# Design review: a minibinder for a Lysobacter DUF4442 protein

The target is a DUF4442 domain-containing protein from Lysobacter.

Target sequence: MRSWHERLLGDLSGSLRRLAFLPEAWRYRIVSTALGRQSRYFRTHRLRIVHIAPGRISIGAANHRSLRNRAGALHAMAASVAGEYAAALVVAQHLPRGARLLVKSVHADFRAPLRGDVQAQACIDPEQIGAACAGAGGRLRVAMKVIDATGKAPVRGHVDVVWSSPSSTQDTGP

Starting binder sequence: MRVYTITVPNVSAVDGERSFDQADRAVARRFPGVDLNDGDEVTITIEYPEDPDADTIEVTVTIVVPD

Predicted starting complex, target first:
Amino acid sequence: MRSWHERLLGDLSGSLRRLAFLPEAWRYRIVSTALGRQSRYFRTHRLRIVHIAPGRISIGAANHRSLRNRAGALHAMAASVAGEYAAALVVAQHLPRGARLLVKSVHADFRAPLRGDVQAQACIDPEQIGAACAGAGGRLRVAMKVIDATGKAPVRGHVDVVWSSPSSTQDTGP
Amino acid sequence: MRVYTITVPNVSAVDGERSFDQADRAVARRFPGVDLNDGDEVTITIEYPEDPDADTIEVTVTIVVPD
Repeated sequence: MRSWHERLLGDLSGSLRRLAFLPEAWRYRIVSTALGRQSRYFRTHRLRIVHIAPGRISIGAANHRSLRNRAGALHAMAASVAGEYAAALVVAQHLPRGARLLVKSVHADFRAPLRGDVQAQACIDPEQIGAACAGAGGRLRVAMKVIDATGKAPVRGHVDVVWSSPSSTQDTGP
Repeated sequence: MRVYTITVPNVSAVDGERSFDQADRAVARRFPGVDLNDGDEVTITIEYPEDPDADTIEVTVTIVVPD
């Protein structure tokens, strides 16, 4: 029997619809907890969901002492992983149940130190949403940026993702 | 420009603190004067292998520091 977090994340699109009657804070906390149980990086990078929308997901990363670089800014690896999760989730929320998504690469340009707590934001446009909703496998280069406490985005980049259709992953018997 | 490539364990194999520690130590040991903890301008690329096995896979991190 699958755990509650495995069921939730295995059908993210359906789960978000079923949770829509909850206040945002509860909904985001539930999904963040599920991600933390599935992923060490999400948990150890102290990541949380801040916003979920069809074309945009924001992942918060607090500037905790254990995650700071020598300049007092959030460590570059923590910021990069926050961007990775934002990009993965903004696509994954549109995939049919049973589809698999893999991150192939993360690219992040750091132009200035990140000040304070940050939000990693990944965006896709309606054409990209349509490709994910089609359910036929695919790939995307998802734009992402990391916004710091000053409201500026000193980090920008992209994340390359691929996904399979559920039929190609569901019935792989000979 | 200076290009550094290191290998770190995947998310399923280590926690984030160990990944920071490995990357920082590898960069500092291999390339004196480059410190991911220093907040310098850098470009970071993380590449995952084609067929990931979450328990044993290491990922390639490429760090580019402008001159």

All structures and binding effects here are model predictions, and experiments might show otherwise.

## 1. Positions 10, 14, 36 and 42

Substituting N to G at binder position 10, V to T at 14, L to F at 36 and V to L at 42 greatly boosts predicted affinity, making this the running best. On the binder's second strand, L42 keeps valine's backbone hydrogen bond and packing with target F110. The other three make little or no contact. The binder shifts, bringing its E17 against target S66 and its I44 against target A76. Better seating may explain the gain, but no single substitution can be credited.

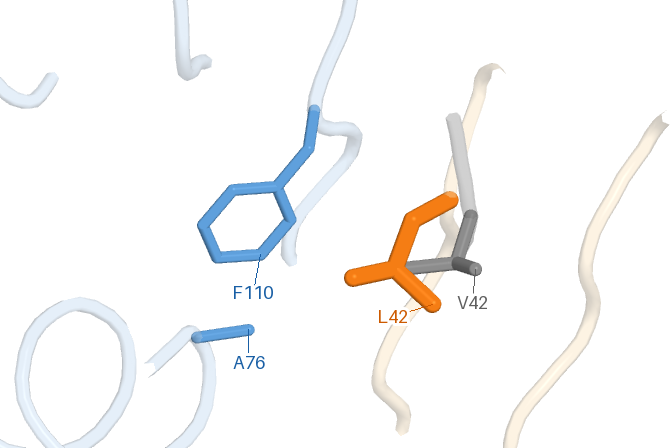
V to L at position 42 beside target A76 and F110, with the old side chain gray, the new one orange and target residues blue. Only one of the repeated predictions is pictured each time, with dashes for its possible hydrogen bonds; the text counts only contacts that most of the models share.

## 2. Position 20

Swapped into the running best, F to L at position 20 improves predicted binding and is kept. On the binder's first helix, leucine still packs against target L67, H75 and M77 but gives up H45 and A78. Binder F36 now meets target H75, and binder D35 and N37 form polar links to target R70 and N69. The smaller hydrophobic side chain may let the neighbouring loop settle closer.

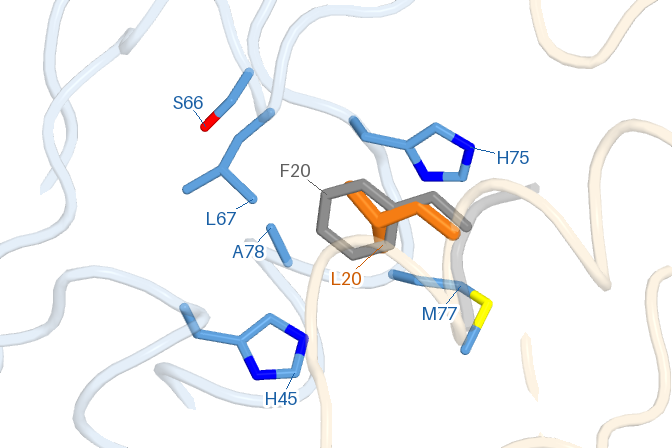
F to L at position 20, with target H45, L67, H75, M77 and A78.

## 3. Positions 14, 24, 48 and 51

Bottom line on T to L at position 14, D to T at 24, Y to I at 48 and D to Y at 51: much poorer predicted binding, with no reliable placement of the binder. In the running best, binder D24 hydrogen-bonds to target H75, while binder Y48 bonds to target E84 and lies against V103 and K104. Isoleucine has no hydroxyl for E84, and threonine lacks aspartate's charge, so either loss could matter. The loop residues at 14 and 51 offer only a backbone bond to target R40 and a glancing contact with R2, respectively.

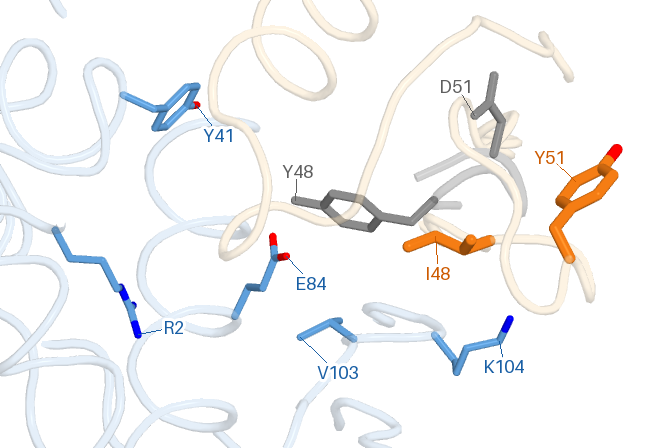
Y to I at position 48 and D to Y at 51, with target R2, E84, V103 and K104.

## 4. Positions 41, 42 and 47

In the modelling, E to Q at position 41, L to I at 42 and E to W at 47 appear to compromise binding severely, leaving the binder's position uncertain. Glutamine cannot keep binder E41's salt bridge to target R111, a plausible cost. Isoleucine changes the shape offered to target F110, although the similarly branched valine makes that contact in the starting design. Tryptophan adds bulk where binder E47 only grazes target K104 and S105.

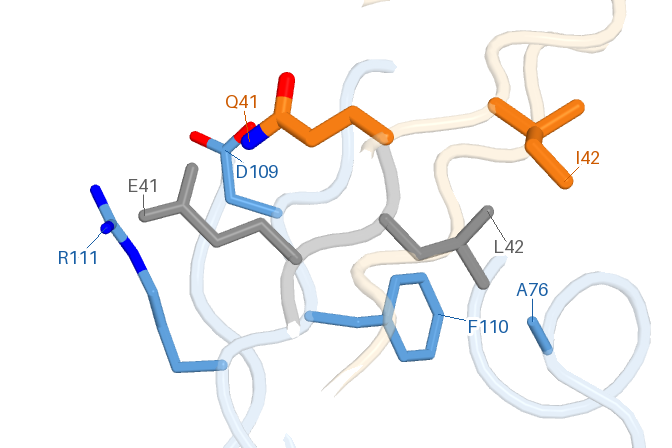
L to I at position 42 and E to Q at 41, laid onto the earlier pose, with target A76, D109, F110 and R111.

## 5. Positions 16, 17, 36 and 37

Changing G to S at position 16, E to D at 17, F to I at 36 and N to S at 37 sharply lowers predicted affinity. The binder's first helix moves: S16 loses glycine's backbone bond to target T44, and the shorter D17 leaves target S66 for S39, R40 and Y41. In the loop, I36 trades target H75 for F110 and P113, and S37 loses N69. These new contacts apparently do not compensate for the helix slipping off target L67 and H75.

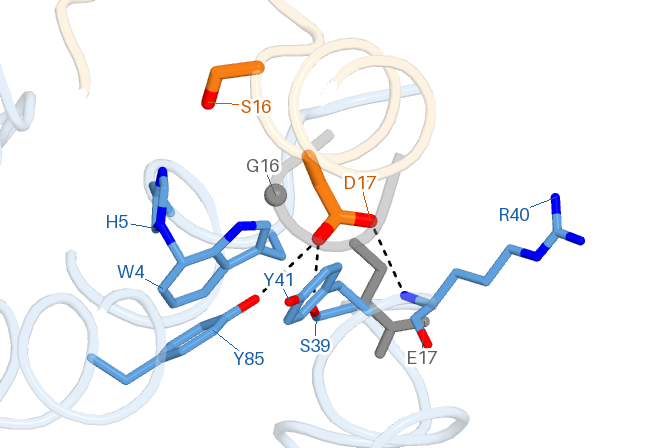
E to D at position 17 and G to S at 16, with the old binder laid onto the new pose, near target S39, R40 and Y41.

## 6. Positions 13, 37, 44 and 47

Introduced together, A to T at position 13, N to R at 37, I to L at 44 and E to L at 47 strongly impair predicted binding. Binder L44 keeps its strand pairing with target A108 but no longer packs on F110. Binder R37 loses the bond to target N69 and brings a positive charge near R70. Either could contribute to the shifted pose, while positions 13 and 47 remain peripheral.

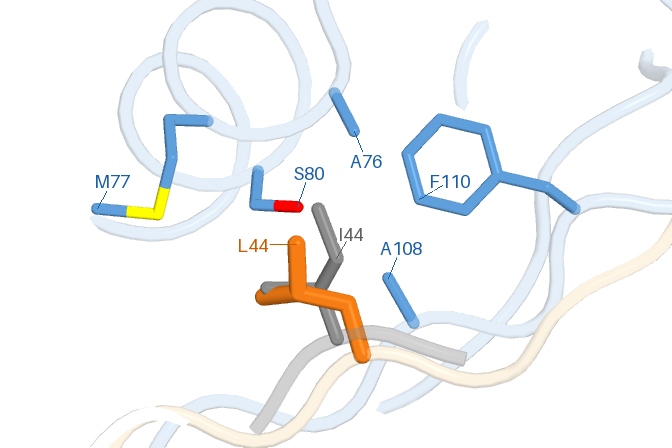
I to L at position 44, with target A76, M77, A108 and F110.

## 7. Positions 23, 37 and 45

The verdict on A to V at position 23, N to R at 37 and T to I at 45 is improved predicted binding, and all three carry forward. The larger V23 extends from the binder's helix to pack on target M77. On the strand, I45 replaces a hydrogen bond to target H107 with packing against it. Added nonpolar contact is the likeliest benefit. Binder R37 has no lasting contact here, and its presence suggests it does not alone explain candidate 6.

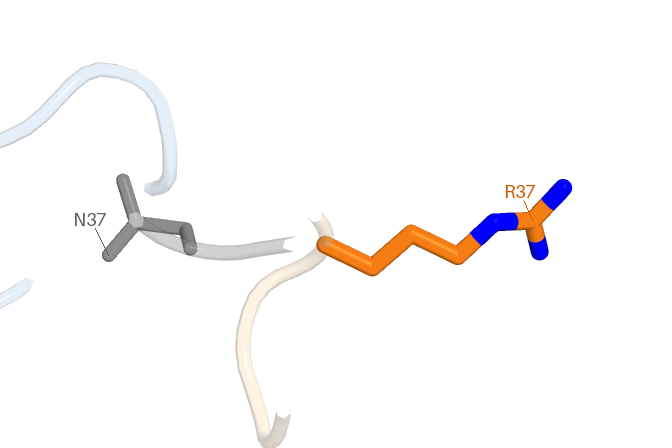
N to R at position 37, with the old binder laid onto the new pose and no target residue close enough to draw.

## 8. Positions 12, 52 and 54

By the predictions, S to F at position 12, P to D at 52 and A to W at 54 appear to weaken binding greatly. Binder F12, on the first strand, gains packing with target Y41 and M77, while loop residues D52 and W54 make no stable contact. Elsewhere, binder D15 loses its salt bridge to target R40, and binder D24 its packing on H75. The added bulk or the missing proline may disturb the fit.

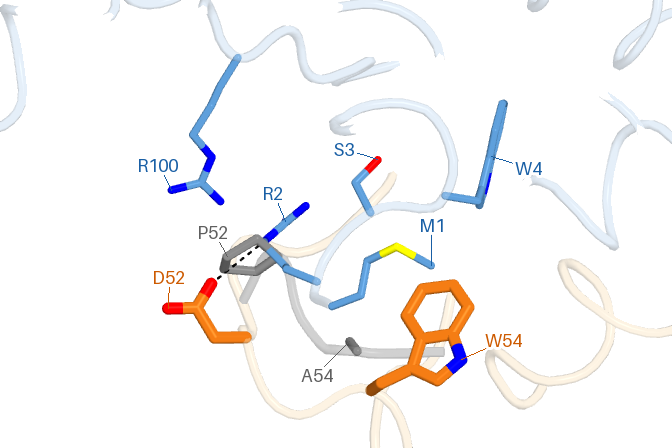
P to D at position 52 and A to W at 54, near target R2 and R100.

## 9. Positions 12, 17 and 50

Substituting S to T at position 12, E to I at 17 and E to R at 50 heavily compromises predicted affinity. Binder I17 cannot keep glutamate's salt bridge to target R46 or its hydrogen bond to S66. Binder R50 puts a like charge where a salt bridge held target K104. Position 12 loses only a faint contact. The binder shifts and also loses its bonds to target R40 and T44, plausibly because polar anchors at both ends are gone.

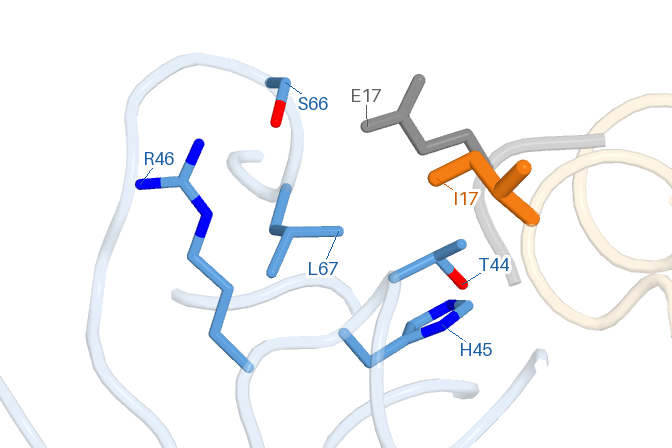
E to I at position 17, with target T44, R46, S66 and L67.

## 10. Positions 13, 14 and 17

Placed in the running best, A to S at position 13, T to Q at 14 and E to Q at 17 leave predicted binding about the same and are not adopted. Both loop residues still only brush the target around Y41. Binder Q17 loses the salt bridge to target R46 but keeps its hydrogen bond and packing with S66, suggesting that reach and polarity matter more here than charge.

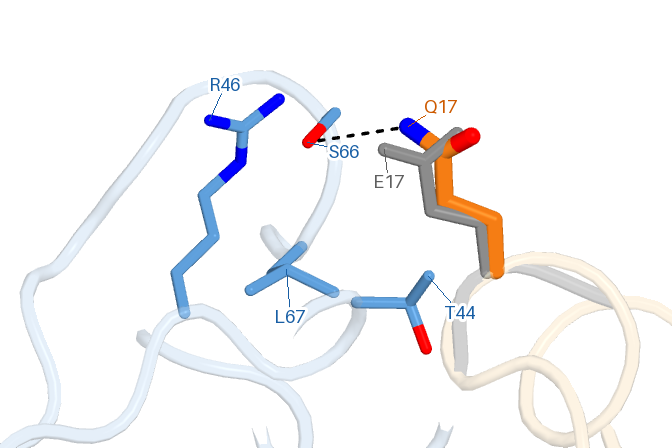
E to Q at position 17, with target T44, R46, S66 and L67.

## 11. Position 52

Bottom line on P to A at position 52: far poorer predicted binding. The proline only skims target R2 and R100, so its direct contacts do not explain the drop. However, binder Y48 loses packing on target K104, and binder E41 its salt bridge to R111. Proline's rigid ring may shape the loop and position the strand before it, which would also fit candidate 8.

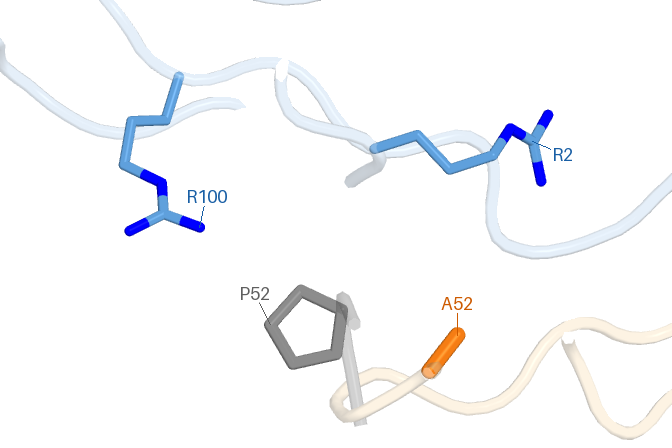
P to A at position 52, with target R2 and R100.

## 12. Position 15

As modelled, D to N at position 15 appears to compromise binding badly. Just before the binder's first helix, aspartate packs against target R40 and forms a salt bridge with it. Asparagine, similar in size but neutral, only grazes target Y41 and T44. Distant contacts with target A76, V106 and K104 also drop away, suggesting that this charge pair steadies the wider interface.

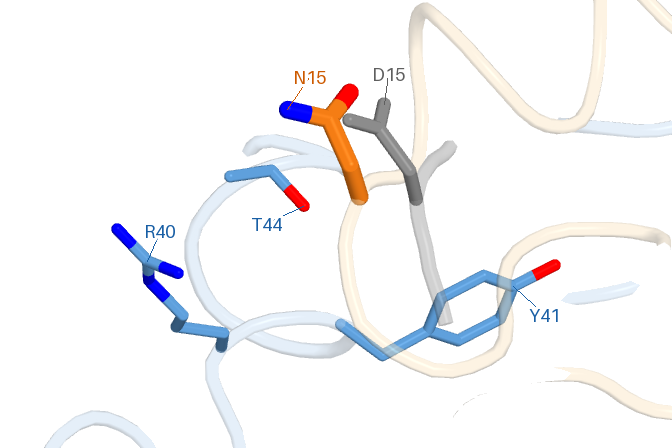
D to N at position 15, with target R40, Y41 and T44.

## 13. Position 15

The D to S substitution at position 15 greatly reduces predicted affinity and leaves no dependable bound arrangement. Serine is shorter than aspartate and has no charge to offer target R40. With two neutral polar replacements faring poorly, the negative charge looks like the feature that matters.

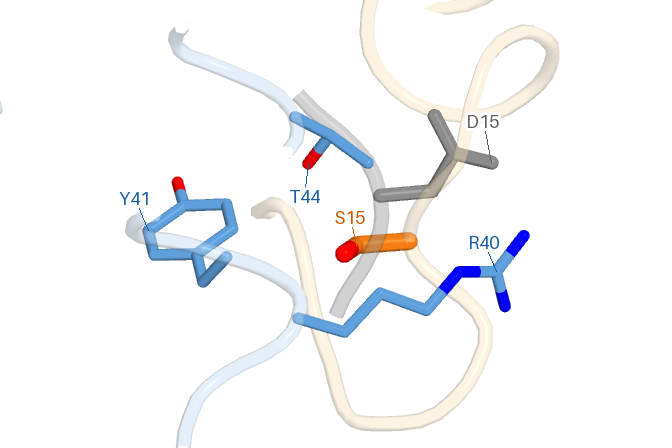
D to S at position 15, laid onto the earlier pose, with target R40, Y41 and T44.

## 14. Positions 38, 44, 45 and 49

Applied to the running best, D to P at position 38, I to L at 44, I to T at 45 and P to R at 49 greatly impair predicted binding. Binder P38 trades target A71 and P113 for R68 and H75, binder T45 returns to hydrogen bonding with target H107, and position 49 remains out of contact. The shifted helix loses target T44 and S66. As in candidate 6, binder L44 misses target F110, which casts suspicion on leucine here without isolating it.

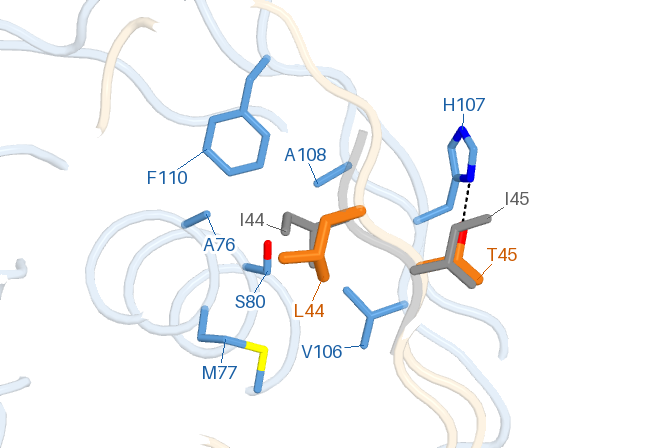
I to L at position 44 and I to T at 45, with target A76, M77, H107, A108 and F110.

## 15. Positions 17, 42 and 46

The verdict on E to Y at position 17, L to Y at 42 and I to V at 46 is much poorer predicted binding. Binder Y42 preserves leucine's contacts with target A76 and F110. However, binder Y17 loses target R46 and S66, and the shorter V46 keeps its backbone bond to target V106 but stops packing on V106 and M77. These losses probably outweigh the salt bridge that binder D53 gains with target R100 as the pose shifts.

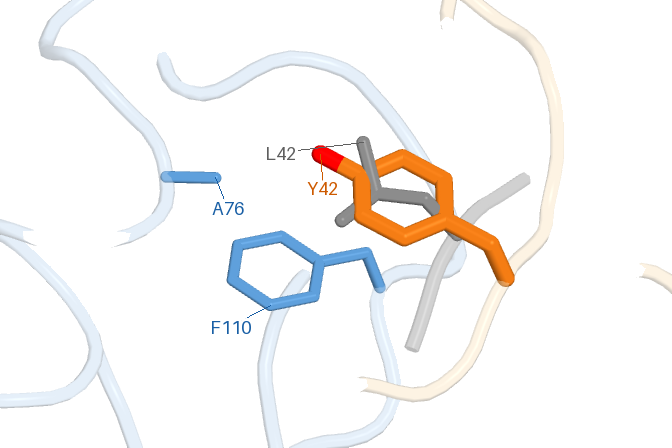
L to Y at position 42, with target A76 and F110.

## What this target wants from a binder

The best design is candidate 7, which carries the substitutions from candidates 1, 2 and 7 and is predicted to bind far better than the start.

Final binder sequence: MRVYTITVPGVSATDGERSLDQVDRAVARRFPGVDFRDGDELTIIIEYPEDPDADTIEVTVTIVVPD

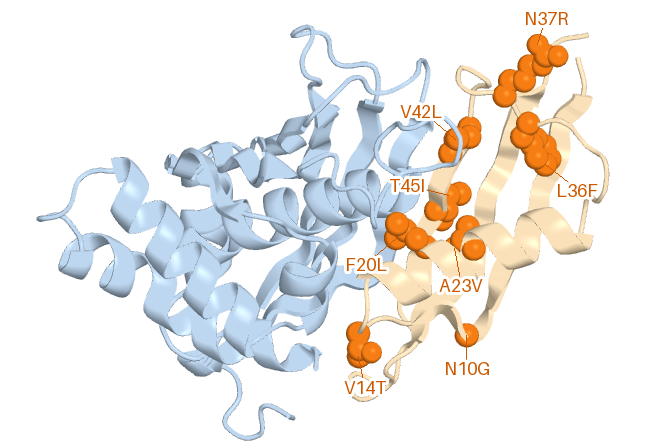
The whole final complex, with the target pale blue, the binder pale orange and side chains that differ from the start as orange spheres.

The predictions favor a binder strand that pairs, through positions 42, 44, 46 and 48, with the backbone of target F110, A108, V106 and K104. Medium-sized hydrophobic side chains suit it: L42 and I44 against target A76 and F110, I45 against H107, and I46 against M77 and V106. Binder Y48 adds a ring for packing and a hydroxyl for target E84. On the helix, leucine is favored over phenylalanine at 20, joining binder V23 and the third strand's V59 around target M77.

Around this core, the predictions favor acidic binder residues: most clearly D15 for target R40, and more tentatively E41 for R111, E50 for K104 and D24 for H75. Position 17 appears to need a long polar side chain, glutamate or glutamine, that reaches target S66.

The clearest predicted penalties come from neutralizing binder D15 or replacing P52, despite that proline's minimal contact. Leucine at 44, a short or hydrophobic residue at 17, and changes that pull the helix away from target T44 and L67 also look worth avoiding, though that evidence comes only from combined substitutions.